Q: The target is a bacterial RidA family protein: MSRTRCVSVSSNLGTVLASAHLTFDDVVKCNVFLVDMADFPALNEVYASHFREPFPARTTIGVASLPLGARVEIEMVAIAPSN

The starting antibody Fv, numbered sequentially along each chain, is: VH: QVQLQQSGAELVKPGASVKLSCKASGYTYPRYRIYWVKQRPGQGLEWIGEIFVSQGVTNFNEKFKSKATLTVDKSSSTAYMQLSSLTSEDSAVYYCTRNQGLAYWGQGTLVTVSA VL: DIQMTQSPASLSVSVGETVTITCRASENIYNYLAWYQQKQGKSPQLLVYAASYLADGVPSRFSGSGSGTQYSLKINSLQSEDFGSYYCQHSFKKSVTFGGGTKLEIK

Computed backbone of the complex, before any changes:
Amino acid sequence: MSRTRCVSVSSNLGTVLASAHLTFDDVVKCNVFLVDMADFPALNEVYASHFREPFPARTTIGVASLPLGARVEIEMVAIAPSN
Amino acid sequence: QVQLQQSGAELVKPGASVKLSCKASGYTYPRYRIYWVKQRPGQGLEWIGEIFVSQGVTNFNEKFKSKATLTVDKSSSTAYMQLSSLTSEDSAVYYCTRNQGLAYWGQGTLVTVSA
Amino acid sequence: DIQMTQSPASLSVSVGETVTITCRASENIYNYLAWYQQKQGKSPQLLVYAASYLADGVPSRFSGSGSGTQYSLKINSLQSEDFGSYYCQHSFKKSVTFGGGTKLEIK
């Protein structure tokens, strides 16, 4: 089982998955970390457009800060097919 | 290796229904989608719809929503597509494909609708 | 709702030439674009996924590029086994659409 972690806003998520030969269809869990929950509606709109039903499980929480001054971090767990 | 084995050719009359199968083997984890694709002779590829195997959730091209029904039997790893009220426009090769970063395609099933 | 316009519809070219096939989407598809090759009488085979990543076993003479609404498949130094039909496909949002196809013929 491969795990791919993404630390960025939506436009980079597809690129990280693709570099591991994965797509958003391989994602089973997302964790979203926000410094300001006021940003959630905008982020959620973009996030939702990248997935098809059924959506992966998702946890979204507010945090005090993120590394490198980031306002949003998204972590994904994906399962790679065996061959 | 992943393989998709489709059921054999069908010769059917207008107005009938047909149920096509697509059996997946070589992969034991059930979290994947099976896409169904239509190709009329000499024509391009047309997406019919998809089913997420582990949960049975479907998405359809609106053009095919009343034509096709998608189901899955998880215990046999077999996806099914039923086509109803067949007409000559439904004569085509039908492919199943698994779309999870890698495209594994079945060999296709020819459906011929003839009076 | 996202339309895909693939061009050209056909090409007649010689072995050794370089070919470019394009697909234009009616809106941003965020690199959710794949390219397939279909030889006559065979199932389609994946060439490129996520706009620019080669599938396993695909020769390096194939390359995908583009972003946003404009995407291209390039075949450098065409080989005799490359003749057939080519399709782009998007899978963004809740739908999947194939381009109309490009028939690549020898001569």

A: All structures and binding effects here, however plausible, are computed rather than measured.

Q: What does heavy-chain V57M with light-chain K93E do?

A: The modelled interface deteriorates, so neither replacement stays. Originally, heavy-chain V57 rests against target E53 and P54, while light-chain K93 touches target S49 and hydrogen-bonds to R52 through its own backbone. The mutant cannot be placed reliably, leaving the cause unclear.

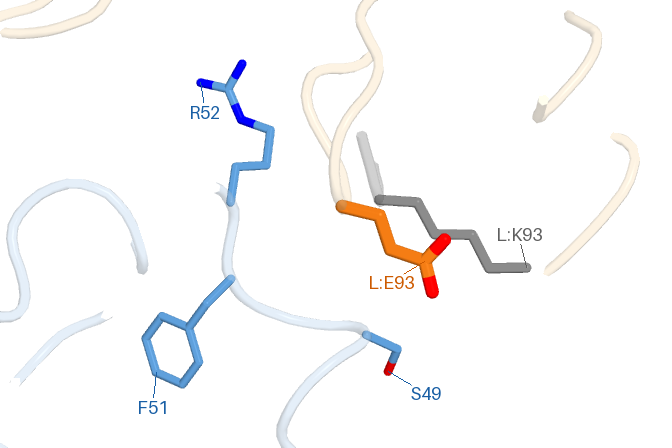
Light-chain K93E, with the old side chain gray, the new one orange, and target S49, F51 and R52 blue. Throughout, dashed lines are the polar contacts of just the one model drawn; the text follows the consensus of the predictions, so the two can differ.

Q: And light-chain Y32E/Y53F?

A: The modelled interface improves, making this the best design so far. In CDR-L1, glutamate preserves tyrosine's contact with target F24 and hydrogen bond to H50. In CDR-L2, phenylalanine still meets target A18 and S19 and adds T15, so a less polar ring may suit that helix. Bonds around target R52 also rearrange, and neither replacement can be credited alone.

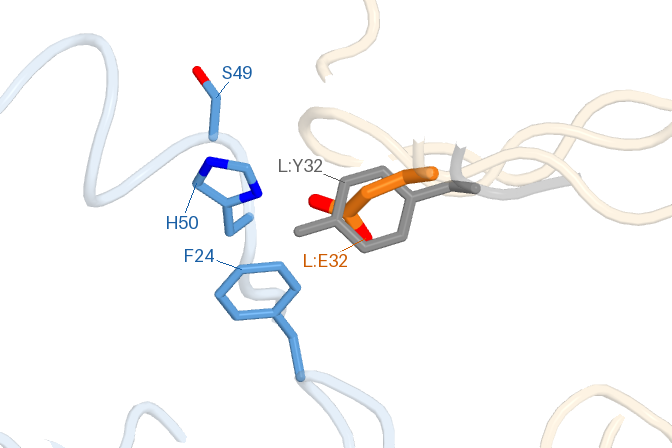
Light-chain Y32E beside target F24, S49 and H50.

Q: What about heavy-chain Y35K?

A: The modelled interface holds steady, and tyrosine stays. Its hydrogen bonds from CDR-H1 to target D25 and R52 give way to a salt bridge with D25. Lysine also lies near the positive R52, which may cancel the benefit.

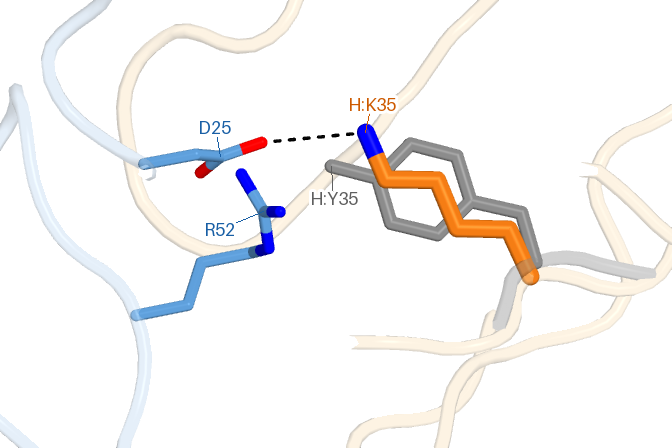
Heavy-chain Y35K with target D25 and R52.

Q: How does heavy-chain Q100R with light-chain S91R fare?

A: This pair improves the modelled interface and is carried forward. Light-chain R91, in CDR-L3, retains serine's backbone bond to target R52 and adds a salt bridge to D25, perhaps outweighing repulsion from R52. Heavy-chain R100, in CDR-H3, only grazes target P81, which glutamine lay against. Light-chain K94 and S95 also gain backbone bonds to target R52, so the credit cannot be divided.

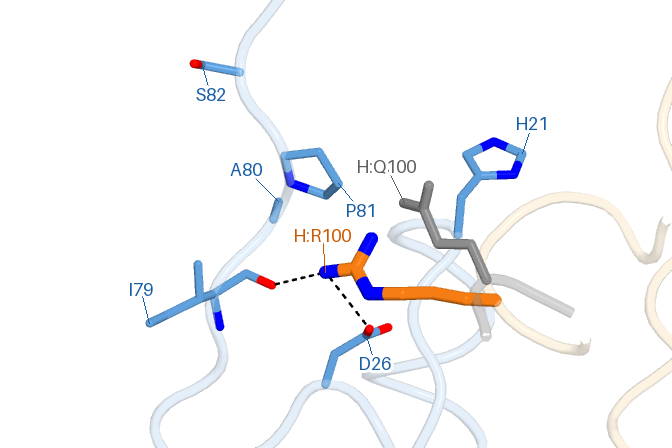
Heavy-chain Q100R near target H21, D26, I79 and P81.

Q: What follows from heavy-chain G101P with light-chain F92N?

A: The modelled interface deteriorates, and both are dropped. Proline reaches target H21, L22 and P81 from CDR-H3, where glycine had no lasting contact. Asparagine, however, trades phenylalanine's packing against target S49 and H50 for a backbone bond to R52, while other R52 contacts disappear. Either replacement could be responsible.

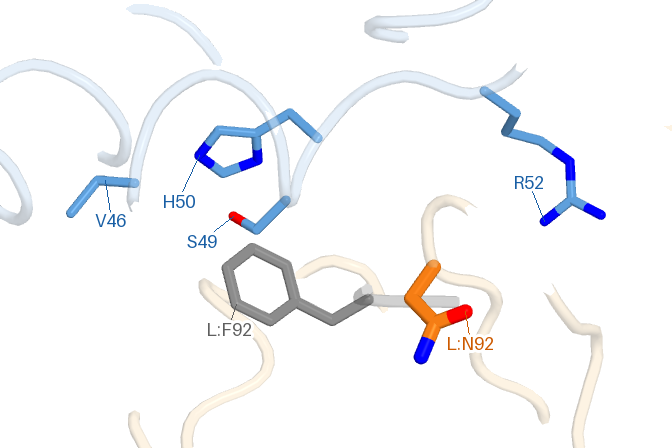
Light-chain F92N with target V46, S49, H50 and R52.

Q: And light-chain K94Q?

A: Here the modelled interface improves, and glutamine joins the best design so far. This CDR-L3 position loses contact with target F55 but keeps its backbone bond to R52 and gains hydrogen bonds to the backbones of A48 and F51. A neutral amide seems well suited to the backbone groups at this helix end.

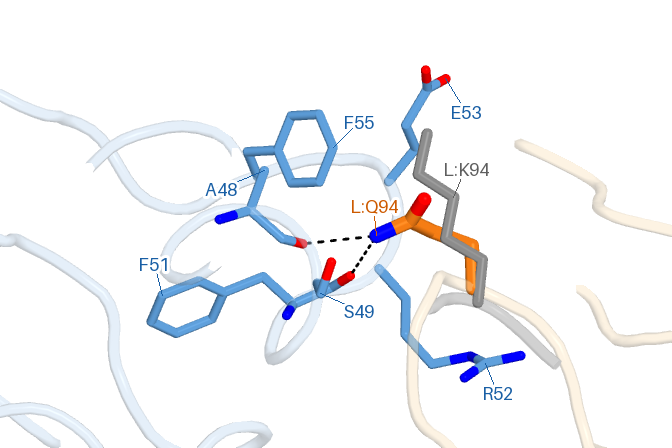
Light-chain K94Q among target A48, F51, R52 and F55.

Q: What does light-chain F92N do alone?

A: The modelled interface deteriorates sharply, so phenylalanine remains. Packing against target S49 and H50 again gives way to a backbone bond to R52, and light-chain Q94 loses its bonds to target A48 and F51. The ring probably both covers the helix and positions its own loop, which a small polar side chain may not manage.

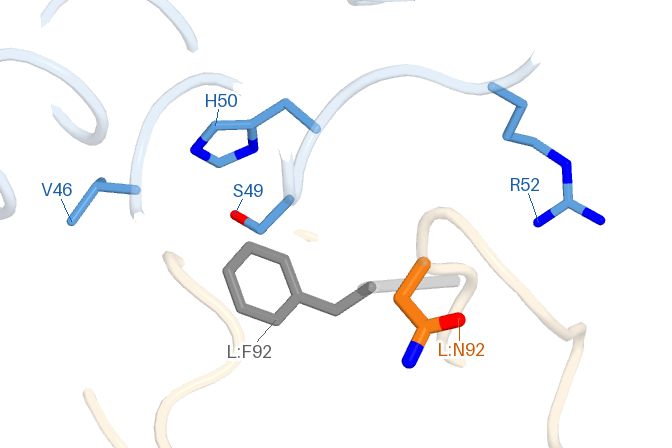
Light-chain F92N beside target V46, S49, H50 and R52.

Q: How about light-chain S95T?

A: Little changes in the modelled interface, and serine is retained. Both residues bond to target R52 through their backbone, which presumably makes the extra methyl group unimportant.

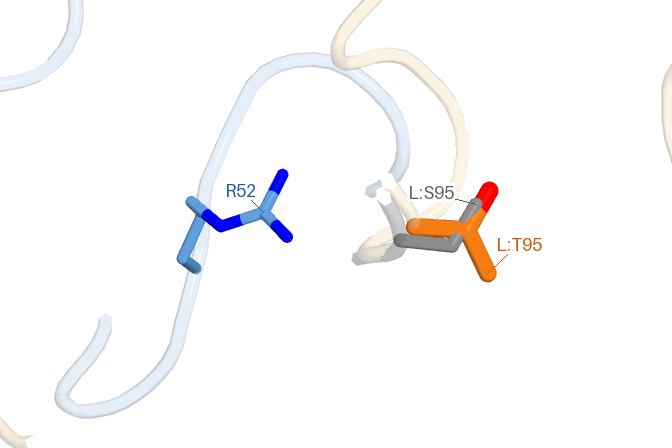
Light-chain S95T with target R52.

Q: And heavy-chain Q55K?

A: The modelled interface is about as good as before, so glutamine stays. It lies against target P54 from CDR-H2, whereas lysine scarcely reaches it, suggesting that this contact contributes little.

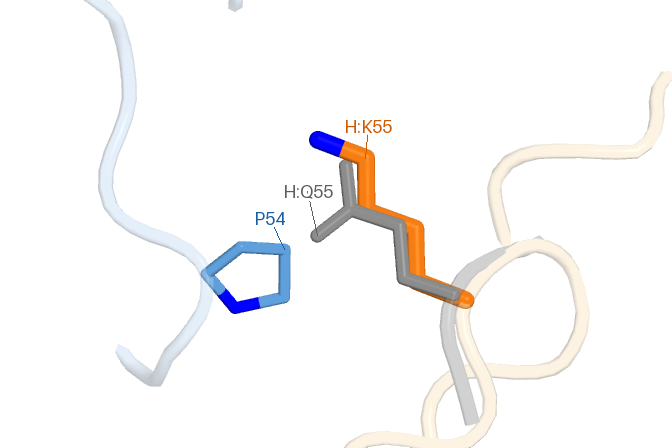
Heavy-chain Q55K near target P54.

Q: What happens with heavy-chain Y35F?

A: This mutant leaves the modelled interface essentially level and is not adopted. Either ring rests against target R52, so the hydroxyl appears dispensable.

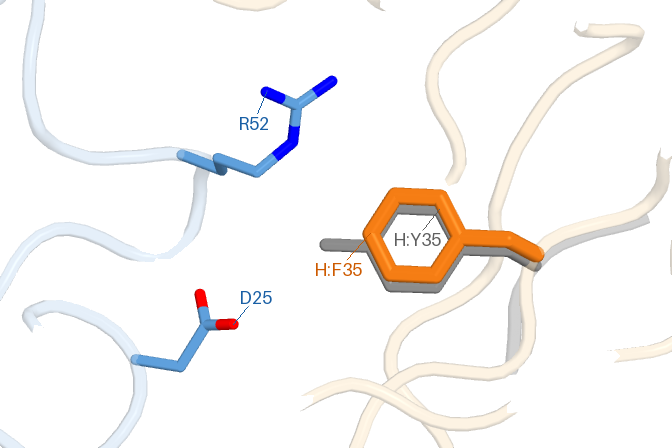
Heavy-chain Y35F beside target D25 and R52.

Q: What of heavy-chain R33T with light-chain F92W?

A: Together they make the modelled interface deteriorate greatly, and neither is kept. The CDR-H1 arginine forms a salt bridge with target D25 and hydrogen bonds to the backbones of R52 and E53; the shorter threonine merely brushes E53 and P54. Tryptophan preserves contact with target S49 and H50 and adds V46. Losing arginine looks the likelier cause, though this pair alone cannot establish that.

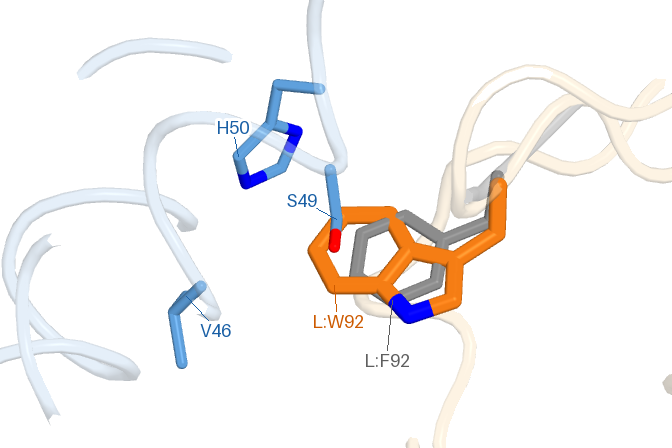
Light-chain F92W with target V46, S49 and H50.

Q: And heavy-chain V57Y with light-chain Q94T?

A: The modelled interface deteriorates, leaving the best design so far unchanged. Tyrosine meets target E53 and P54 as valine does. Threonine keeps the backbone bond to target R52 but lacks glutamine's bonds to A48 and F51, plausibly because it is too short. A cost from tyrosine cannot be excluded.

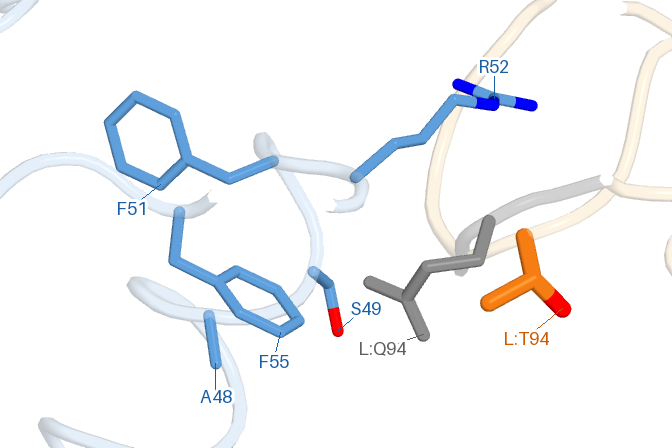
Light-chain Q94T near target A48, F51 and R52.

Q: How does light-chain F92W fare by itself?

A: The modelled interface neither improves nor deteriorates appreciably, so phenylalanine stays. Both rings cover target S49 and H50, and reaching V46 brings no evident gain. This points to heavy-chain R33T as the source of the earlier pair's large loss.

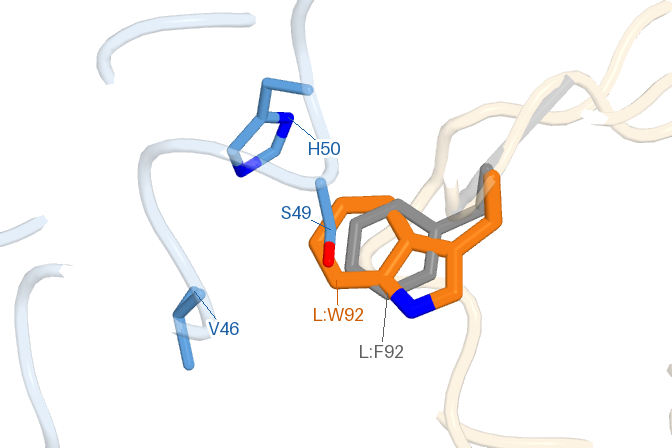
Light-chain F92W beside target V46, S49 and H50.

Q: What about heavy-chain R100Y with light-chain R91Y?

A: The modelled interface deteriorates severely, and both arginines remain. In the best design so far, heavy-chain R100 now forms a salt bridge with target D26, touches P81 and bonds to the H21 backbone; tyrosine meets only T23. Light-chain Y91 keeps the backbone bond to target R52 but loses the salt bridge to D25. The acidic pair apparently favors positive partners, although the two losses are not separated.

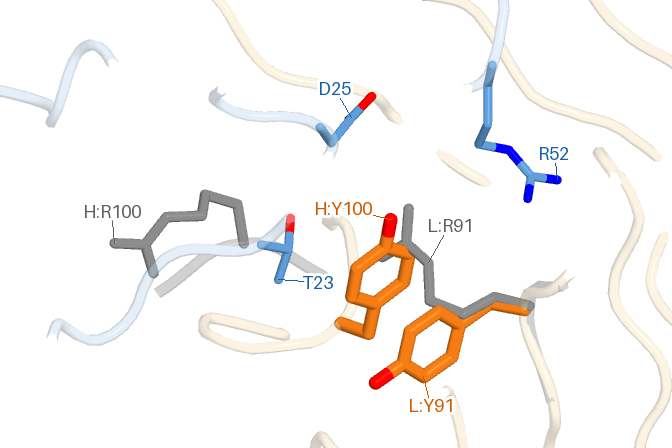
Heavy-chain R100Y and light-chain R91Y with target T23, D25 and R52, the old binder overlaid on the new pose.

Q: And light-chain Y30V?

A: With valine the modelled interface improves, and the replacement is kept. Tyrosine touches target V46, whereas valine settles against V7, S11 and H50, and neighboring light-chain N31 gains a hydrogen bond to target S11. The compact side chain may let CDR-L1 sit closer to that helix.

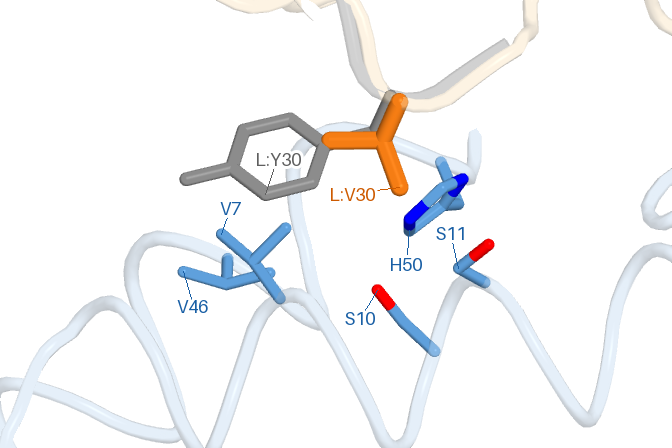
Light-chain Y30V among target V7, S11, V46 and H50.

Q: What does heavy-chain Y35W do?

A: It improves the modelled interface and is adopted. Local contacts do not explain why: tyrosine lies against target R52 and hydrogen-bonds to it, while tryptophan hardly meets it. Elsewhere, heavy-chain G26 and N59 gain hydrogen bonds to target N83 and E53 respectively, as several R52 contacts are lost. Since lysine and phenylalanine make little difference, the larger ring may act by shifting the overall fit.

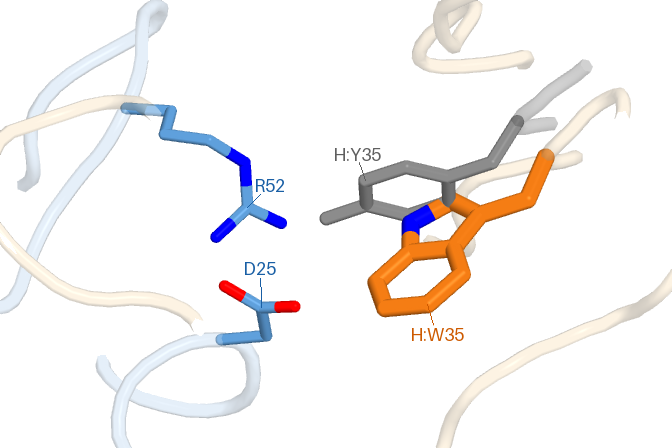
Heavy-chain Y35W with target D25 and R52.

Q: Which design is best overall?

A: The one carrying heavy-chain Y35W/Q100R and light-chain Y30V/Y32E/Y53F/S91R/K94Q. Its modelled interface improves greatly on the start and is predicted with confidence. Its sequence is: VH: QVQLQQSGAELVKPGASVKLSCKASGYTYPRYRIWWVKQRPGQGLEWIGEIFVSQGVTNFNEKFKSKATLTVDKSSSTAYMQLSSLTSEDSAVYYCTRNRGLAYWGQGTLVTVSA VL: DIQMTQSPASLSVSVGETVTITCRASENIVNELAWYQQKQGKSPQLLVYAASFLADGVPSRFSGSGSGTQYSLKINSLQSEDFGSYYCQHRFKQSVTFGGGTKLEIK

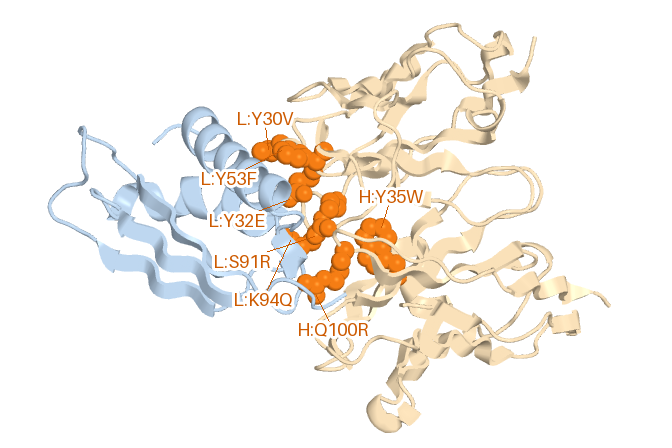
The whole final complex, with the target pale blue, the binder pale orange and side chains that differ from the start as orange spheres.

Q: What does this target want from a binder?

A: The predictions favor long, positive side chains at its acidic patch: heavy-chain R33 and light-chain R91 for target D25, and heavy-chain R100 for target D26. Nearby, heavy-chain E50 pairs with target R52.

They also favor an aromatic ring at light-chain 92 over target S49 and H50, glutamine at light-chain 94 for the target backbone at A48 and F51, compact valine at light-chain 30, and tryptophan at heavy-chain 35. Light-chain E32 and F53 are supported as a pair.

They argue against asparagine at light-chain 92 and threonine at heavy-chain 33, against exchanging heavy-chain R100 and light-chain R91 together for tyrosines, and, less certainly, against shortening light-chain Q94.